The target was an Hpt domain-containing protein from Salinimonas sediminis, possibly just one domain of it. The site was mostly helical, with the hydrophobic L65 and L68 among polar residues such as E57, Q61 and D69, and it extended to the end of the chain. The binder was a nanobody, numbered here sequentially along its chain.

Target sequence: MCFCRLTNVCIRLKQAAETNWRRPTNPLFVFLVENIMSELLPIWDQSGALQRLMNKEALLQRVLLMFLDQAEPRLMEIRADINQGRISQAKATTHMLKGSAGEVGAMRLHASLGRLEACLISEPARAADLYNTVAYNYQLFVNEAKHNA

Starting nanobody: EVQLQASGGGLVQAGGSLRLSCAASGRTEYIKTMAWFRQAPGKEREFVTAINWRSGSTSYTDSVKGRFTISRDNAKNTVYLEMNSLKPEDTAVYYCATTFAGTLGSTGDEDNYAYWGQGTQVTVSS

Structure prediction before any mutation:
Amino acid sequence: MCFCRLTNVCIRLKQAAETNWRRPTNPLFVFLVENIMSELLPIWDQSGALQRLMNKEALLQRVLLMFLDQAEPRLMEIRADINQGRISQAKATTHMLKGSAGEVGAMRLHASLGRLEACLISEPARAADLYNTVAYNYQLFVNEAKHNA
Amino acid sequence: EVQLQASGGGLVQAGGSLRLSCAASGRTEYIKTMAWFRQAPGKEREFVTAINWRSGSTSYTDSVKGRFTISRDNAKNTVYLEMNSLKPEDTAVYYCATTFAGTLGSTGDEDNYAYWGQGTQVTVSS
């Protein structure tokens, strides 16, 4: 049951915070907190996306299909740009995809894209790990969209 | 994107039968509902029938119940409309349409359908 998993996530987050209180910049602790907090977001917030589109269901369907057509190529661009040190390009593509993910209601993906975007300037050493989280959240969104079909 | 190709229309005498097809291509893995609508000359487009892609659950407007049957072939991404005991009032352009994941509204409301085929003419002579 998803509720039971969220309860365990809260307990694990509390234990992690208590263990790492005196070292707030510990990279493992930051990674754990960010991953746990992401699991509290919906994979796909359909009703929120629909409300933002003035309840036009056909428009949400078109936005969904446009997002799905563009997202994988954009993710491949981001990965390539990170691997080749093209940080400004990676950030620009990440920012654009983040906006599209928010529009369609892919909230976990949106949040992880936000963390990757911020990281590309301030902590580029984390970029590969955050990209892997982005790619995982993208796959969760795709699977969720197929199951809601 | 998704493309819909409707076919199978024609001229038939009252009491006759026709079979319409609607083939989908593109991002078909996200299809939720496929439906037929029709528009008679000088009238508003109206809902005829729909089928849920995964469950096979169907619905029909009252005027076609018992005469029309919708079916699907998911391997071919195609829906069919078997039309029996045709009446002159069934004369219309028949449109197939589809909804996708994210649809929460009624299957009978044309505003909920994102993609539409070009239509195929059905003419029933008396």

At the start, the binder's CDR1 loop lay against target L68, D69, A145 and K146, while CDR3 ran mainly across E57, Q61 and L65. Every structure and effect described here came from computer prediction, not measurement. Each round made one or more swaps in the template, meaning the best design up to then. Swapped positions always belong to the binder.

## Round 1: positions 30 and 103

Swapping Y to F at position 30 together with T to V at position 103 was predicted to favor binding. In CDR1, F30 kept the tyrosine's contacts with target L65, L68, A145 and K146. In CDR3, position 103 traded a hydrogen bond to target Q61 for packing against E57. Neither swap could be credited alone, and both entered the template.

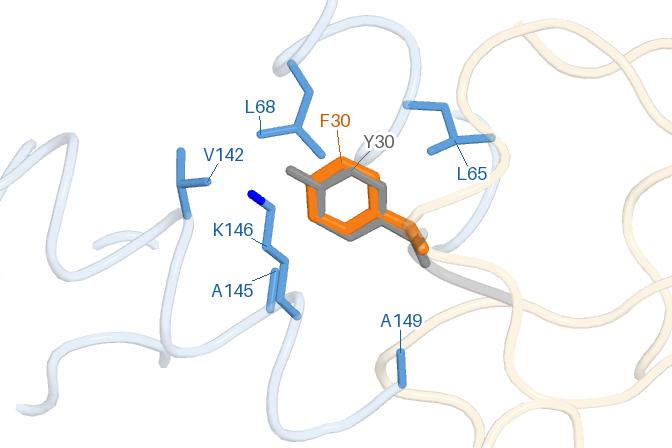
Y to F at position 30 near target L65, L68, A145 and K146, with the old side chain gray, the new one orange and target residues blue. In every panel, a dashed line is a polar contact in that particular model; the discussion ignores those that don't recur across predictions.

## Round 2: position 30

With F to L at position 30, the predicted association deteriorated sharply. The modelled complex was too uncertain to read contacts from. Leucine is also hydrophobic, but probably could not replace the broad ring spanning target L65, L68, A145 and K146.

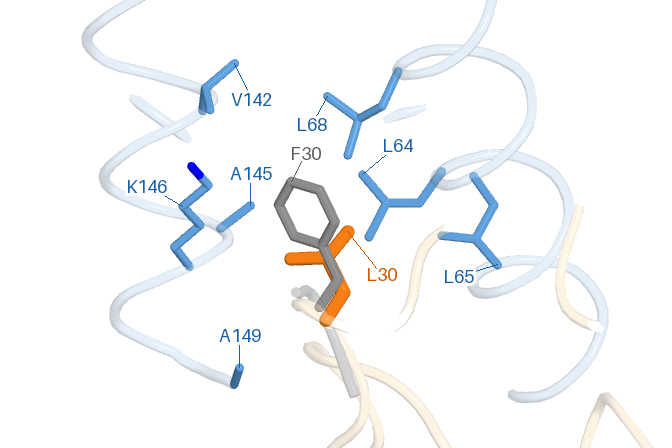
F to L at position 30, with target L65, L68, A145 and K146.

## Round 3: position 102

With G to S installed at position 102 in CDR3, the nanobody was predicted to be an inferior binder. Glycine had grazed target W44, Q46, E57 and N148, whereas serine only brushed A149. The binder's neighboring A101 lost contact with W44, A145 and N148, suggesting that serine shifted the loop for little return.

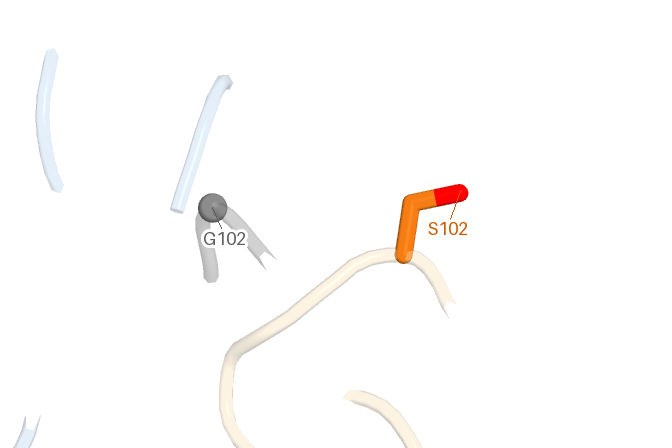
G to S at position 102, with the old binder overlaid on the new pose and no target residue near enough to draw.

## Round 4: position 102

Swapping G to R at position 102 yielded a tighter predicted binder. Unlike glycine, arginine rested against target A149, and its backbone hydrogen-bonded to Q46. Binder F30 also reached target V142, while binder K32 gained a hydrogen bond to the backbone of A145, although A101 lost some packing. No salt bridge appeared, so reach and loop placement may have mattered more than charge. R102 joined the template.

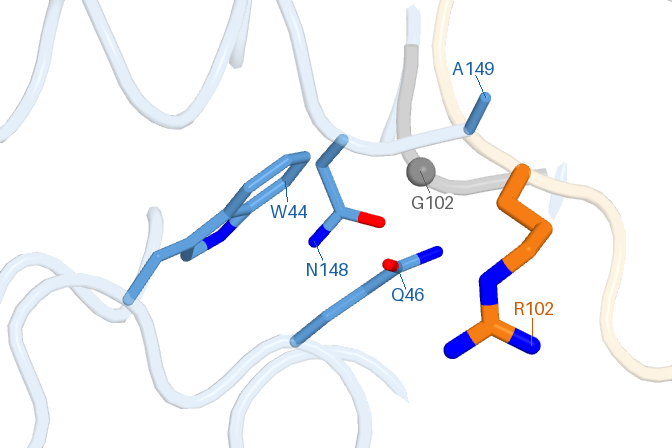
G to R at position 102, with target W44, Q46, N148 and A149.

## Round 5: position 30

The predicted effect of F to S at position 30 was strongly unfavorable. No reliable binding arrangement emerged. Small, polar serine presumably left bare the patch that the ring had covered, including target L65, L68 and V142.

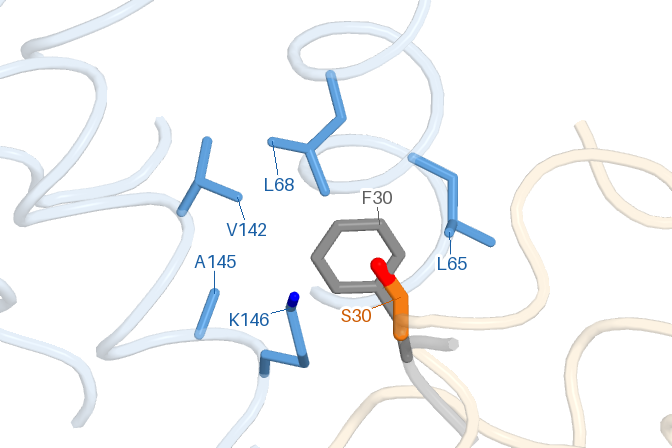
F to S at position 30, with target L65, L68, V142, A145 and K146.

## Round 6: position 29

With E to D at position 29 in CDR1, the modelled association seemed to weaken. Aspartate kept glutamate's contact with target K146 and even added a salt bridge to it. However, binder F30 lost L65 and V142, and binder E1 lost its hydrogen bond to D69. The shorter side chain may have pulled the loop out of position.

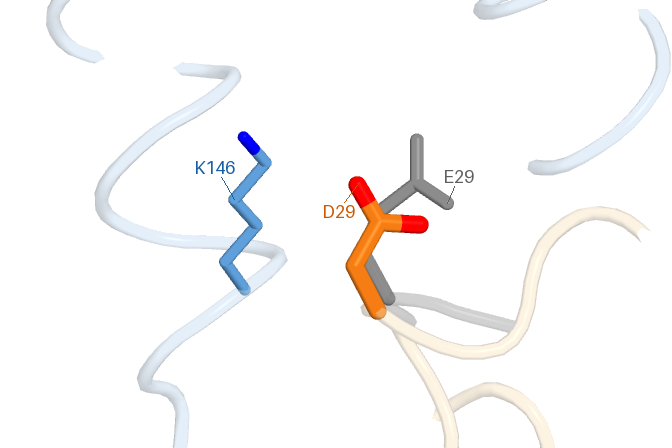
E to D at position 29, beside target K146.

## Round 7: position 102

With R to I at position 102, the design was expected to be a far inferior binder. Arginine had engaged target Q46 and A149, but the variant could not be placed with any certainty. Isoleucine branches close to the backbone and may have restricted the loop's shape.

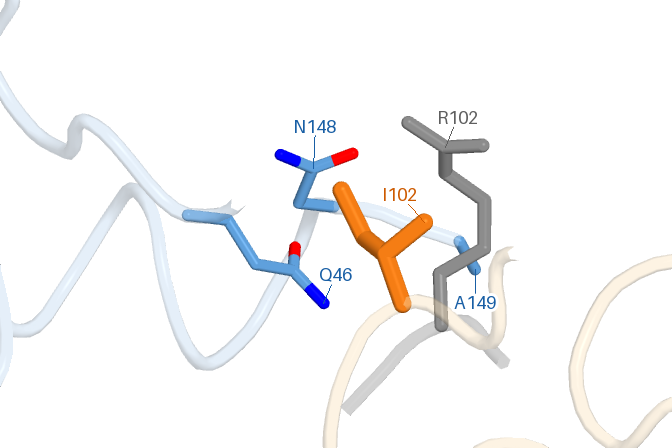
R to I at position 102, with target Q46, N148 and A149.

## Round 8: position 30

Swapping F to W at position 30 gave a looser binder in the prediction. Tryptophan touched the same target residues as phenylalanine, and CDR3 gained contacts with Q46 and N148, but binder R27 came away from L68. The larger ring may have crowded CDR1.

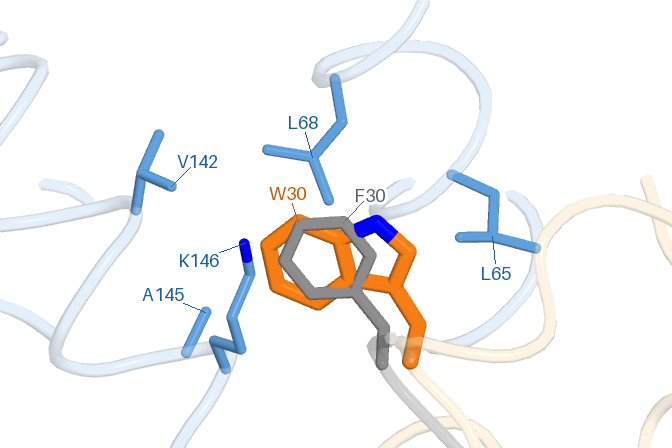
F to W at position 30, with target L65, L68, V142, A145 and K146.

## Round 9: position 54

R to K at position 54 in CDR2 was computed to be highly unfavorable. Arginine had only skimmed target K146 and H147, and lysine made no lasting contact. Binder F30 lost V142, and binder K32 lost its links to A145 and N148. Positive charge alone was apparently insufficient, though such light contacts did not explain so large a drop.

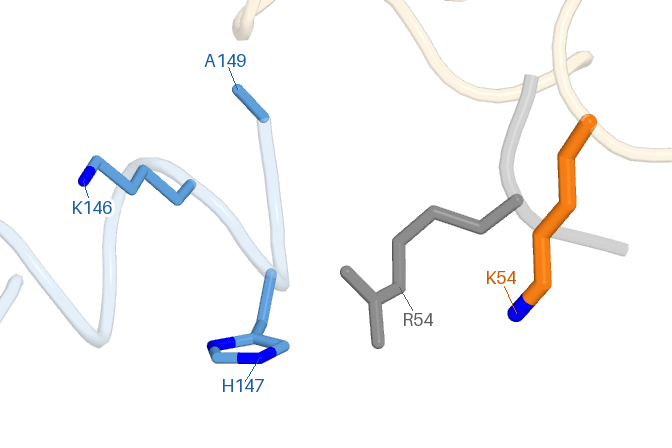
R to K at position 54, with target K146, H147 and A149.

## Round 10: position 103

With V to Y at position 103, the predicted association worsened greatly. Valine had sat lightly against target E57 and Q61, while tyrosine found no stable partner. Binder T99 traded packing for a hydrogen bond at Q61, and CDR1 contacts shifted, so the bulky ring probably disturbed the fit.

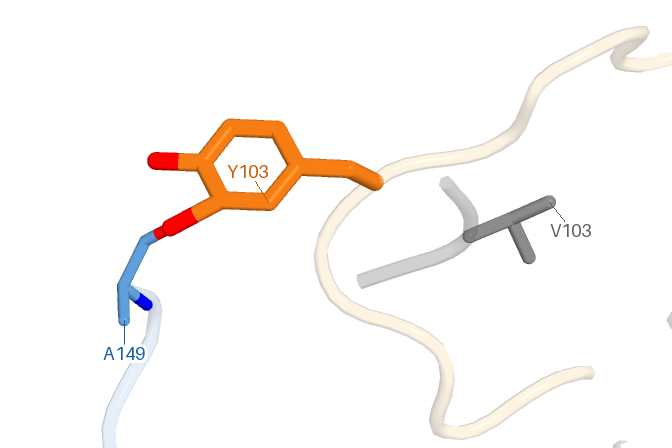
V to Y at position 103 near target A149, with the old binder overlaid on the new pose.

## Round 11: positions 27 and 99

With R to S at position 27 and T to R at position 99 installed, the predicted binder was much inferior. In CDR1, position 27 gave up its contact with target L68, and its salt bridge to D69 became a hydrogen bond. In CDR3, position 99 exchanged packing against Q61 for a salt bridge to E57. The new ion pair did not rescue the design, and the blame could not be divided between the swaps.

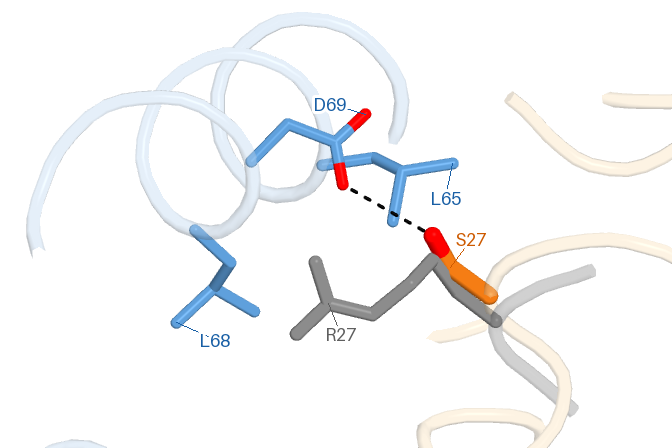
R to S at position 27, with target L65, L68 and D69.

## Round 12: position 113

Swapping Y to F at position 113 in CDR3 produced a much looser predicted binder. Tyrosine had grazed target A58 and Q61, and phenylalanine grazed only A58. Packing also shifted at binder R27, F30 and T99. Direct contacts explained little, but the missing hydroxyl may have helped hold the loop's shape.

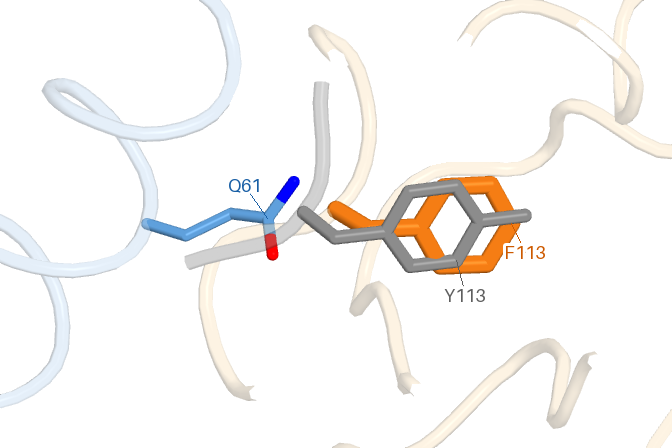
Y to F at position 113, near target Q61.

## Round 13: position 99

The modelled effect of T to G at position 99 was very unfavorable. Threonine had pressed against target Q61, which glycine hardly reached, and binder R102 lost its hydrogen bond to Q46. Removing the side chain probably loosened the base of CDR3.

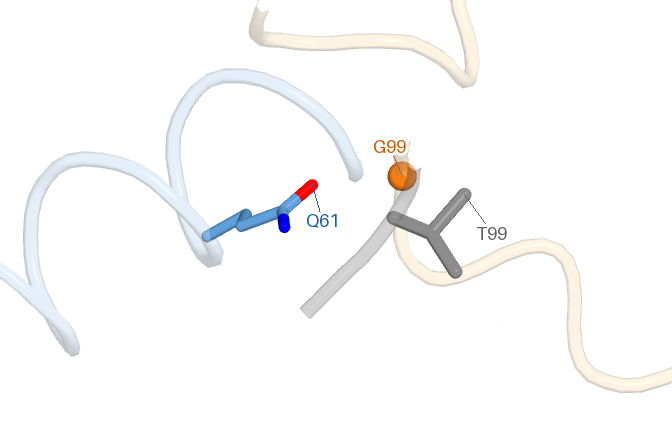
T to G at position 99, beside target Q61.

## Round 14: position 30

With F to Y at position 30, the predicted association seemed to hold. Tyrosine kept target L65, L68, A145 and K146, missing only V142. This hinted that V103 drove the gain in round 1, although the template had changed since. F30 was retained.

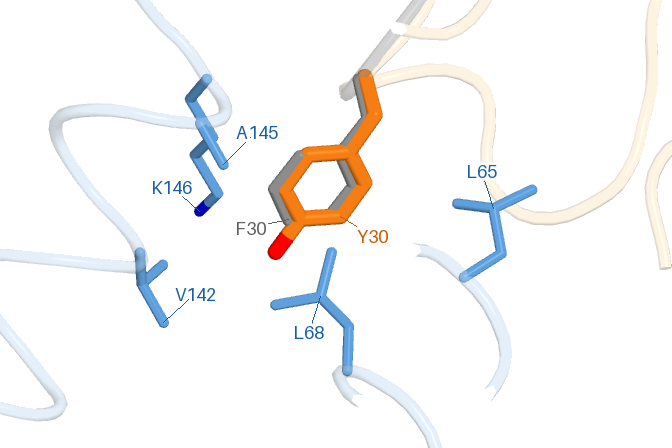
F to Y at position 30, with target L65, L68, V142, A145 and K146.

## Round 15: position 100

With F to V installed at position 100 in CDR3, the nanobody was predicted to be a superior binder. Valine preserved both the backbone hydrogen bond to target Q61 and the packing against Q61 and L65. Binder V103 settled against E57, though F30 lost V142 and A114 lost a hydrogen bond to Q61. The smaller side chain perhaps let the loop seat more comfortably. V100 was carried forward.

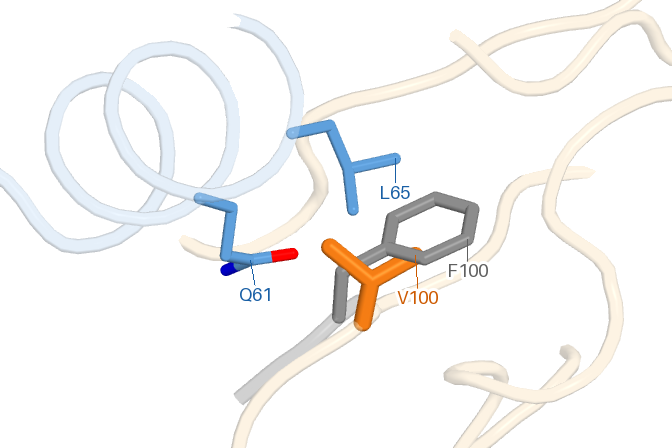
F to V at position 100, with target Q61 and L65.

## Round 16: position 113

Swapping Y to R at position 113 yielded a far looser predicted binder. Tyrosine had merely brushed target A58, yet the variant had no trustworthy placement. A flexible, charged side chain may have been a poor substitute for the ring in supporting CDR3.

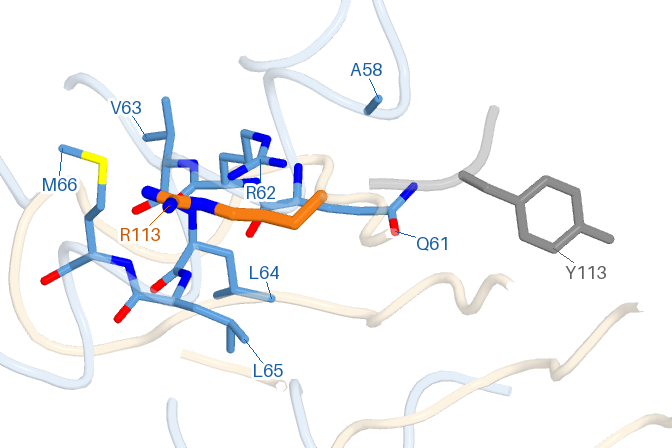
Y to R at position 113, overlaid on the earlier design's pose, with target residues including A58, Q61 and R62.

## Round 17: position 113

Y to H at position 113 had essentially no predicted effect. Histidine brushed target A58 just as tyrosine had. Both have rings capable of hydrogen bonding, which could explain why histidine was tolerated when phenylalanine and arginine were not. Y113 stayed in the template.

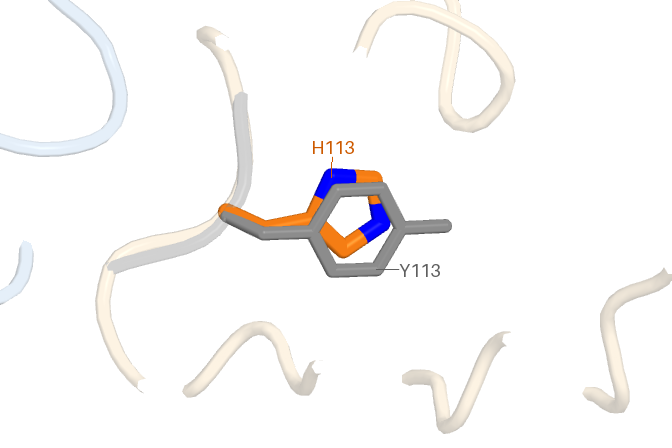
Y to H at position 113, with no target residue near enough to draw.

## Round 18: positions 30 and 55

With F to Y at position 30 and S to G at position 55, the computed association remained about the same. Either ring met target L65, L68, A145 and K146, and position 55 in CDR2 made no persistent contact before or after. Neither swap was kept.

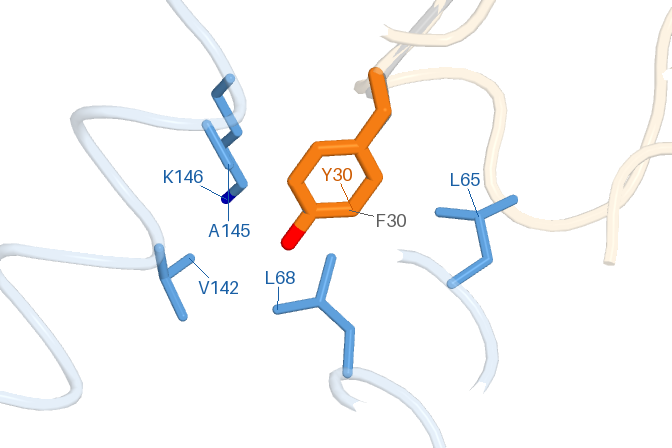
F to Y at position 30, with surrounding target L65, L68, V142, A145 and K146.

## What the predictions favored

The best design was the template from round 15, carrying F30, V100, R102 and V103. It was predicted to bind far better than the starting nanobody, with a confidently modelled interface.

Final nanobody: EVQLQASGGGLVQAGGSLRLSCAASGRTEFIKTMAWFRQAPGKEREFVTAINWRSGSTSYTDSVKGRFTISRDNAKNTVYLEMNSLKPEDTAVYYCATTVARVLGSTGDEDNYAYWGQGTQVTVSS

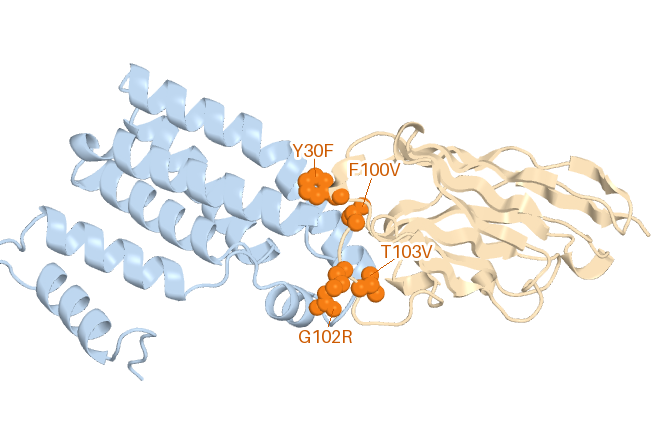
The final complex, with the target pale blue, the binder pale orange and side chains that differ from the start as orange spheres.

In CDR1, the predictions favored F or Y at position 30, covering target L65, L68, A145 and K146. W was less suitable, and L or S much less so. Beside it, binder R27 paired with target D69, E was preferred to D at position 29, and K32 hydrogen-bonded to the target backbone at A145 and K146.

In CDR3, they favored compact side chains along target E57, Q61 and L65, namely T99, V100 and V103, while the backbones of V100, L104 and N112 supplied hydrogen bonds. Position 102 did best with arginine, lying against target N148 and A149.

The predictions argued against glycine at 99, serine or isoleucine at 102 and tyrosine at 103, and against assuming that a new salt bridge means a gain. Lightly touching positions also needed care: 54 preferred arginine to lysine, and 113 favored a polar ring, Y or H.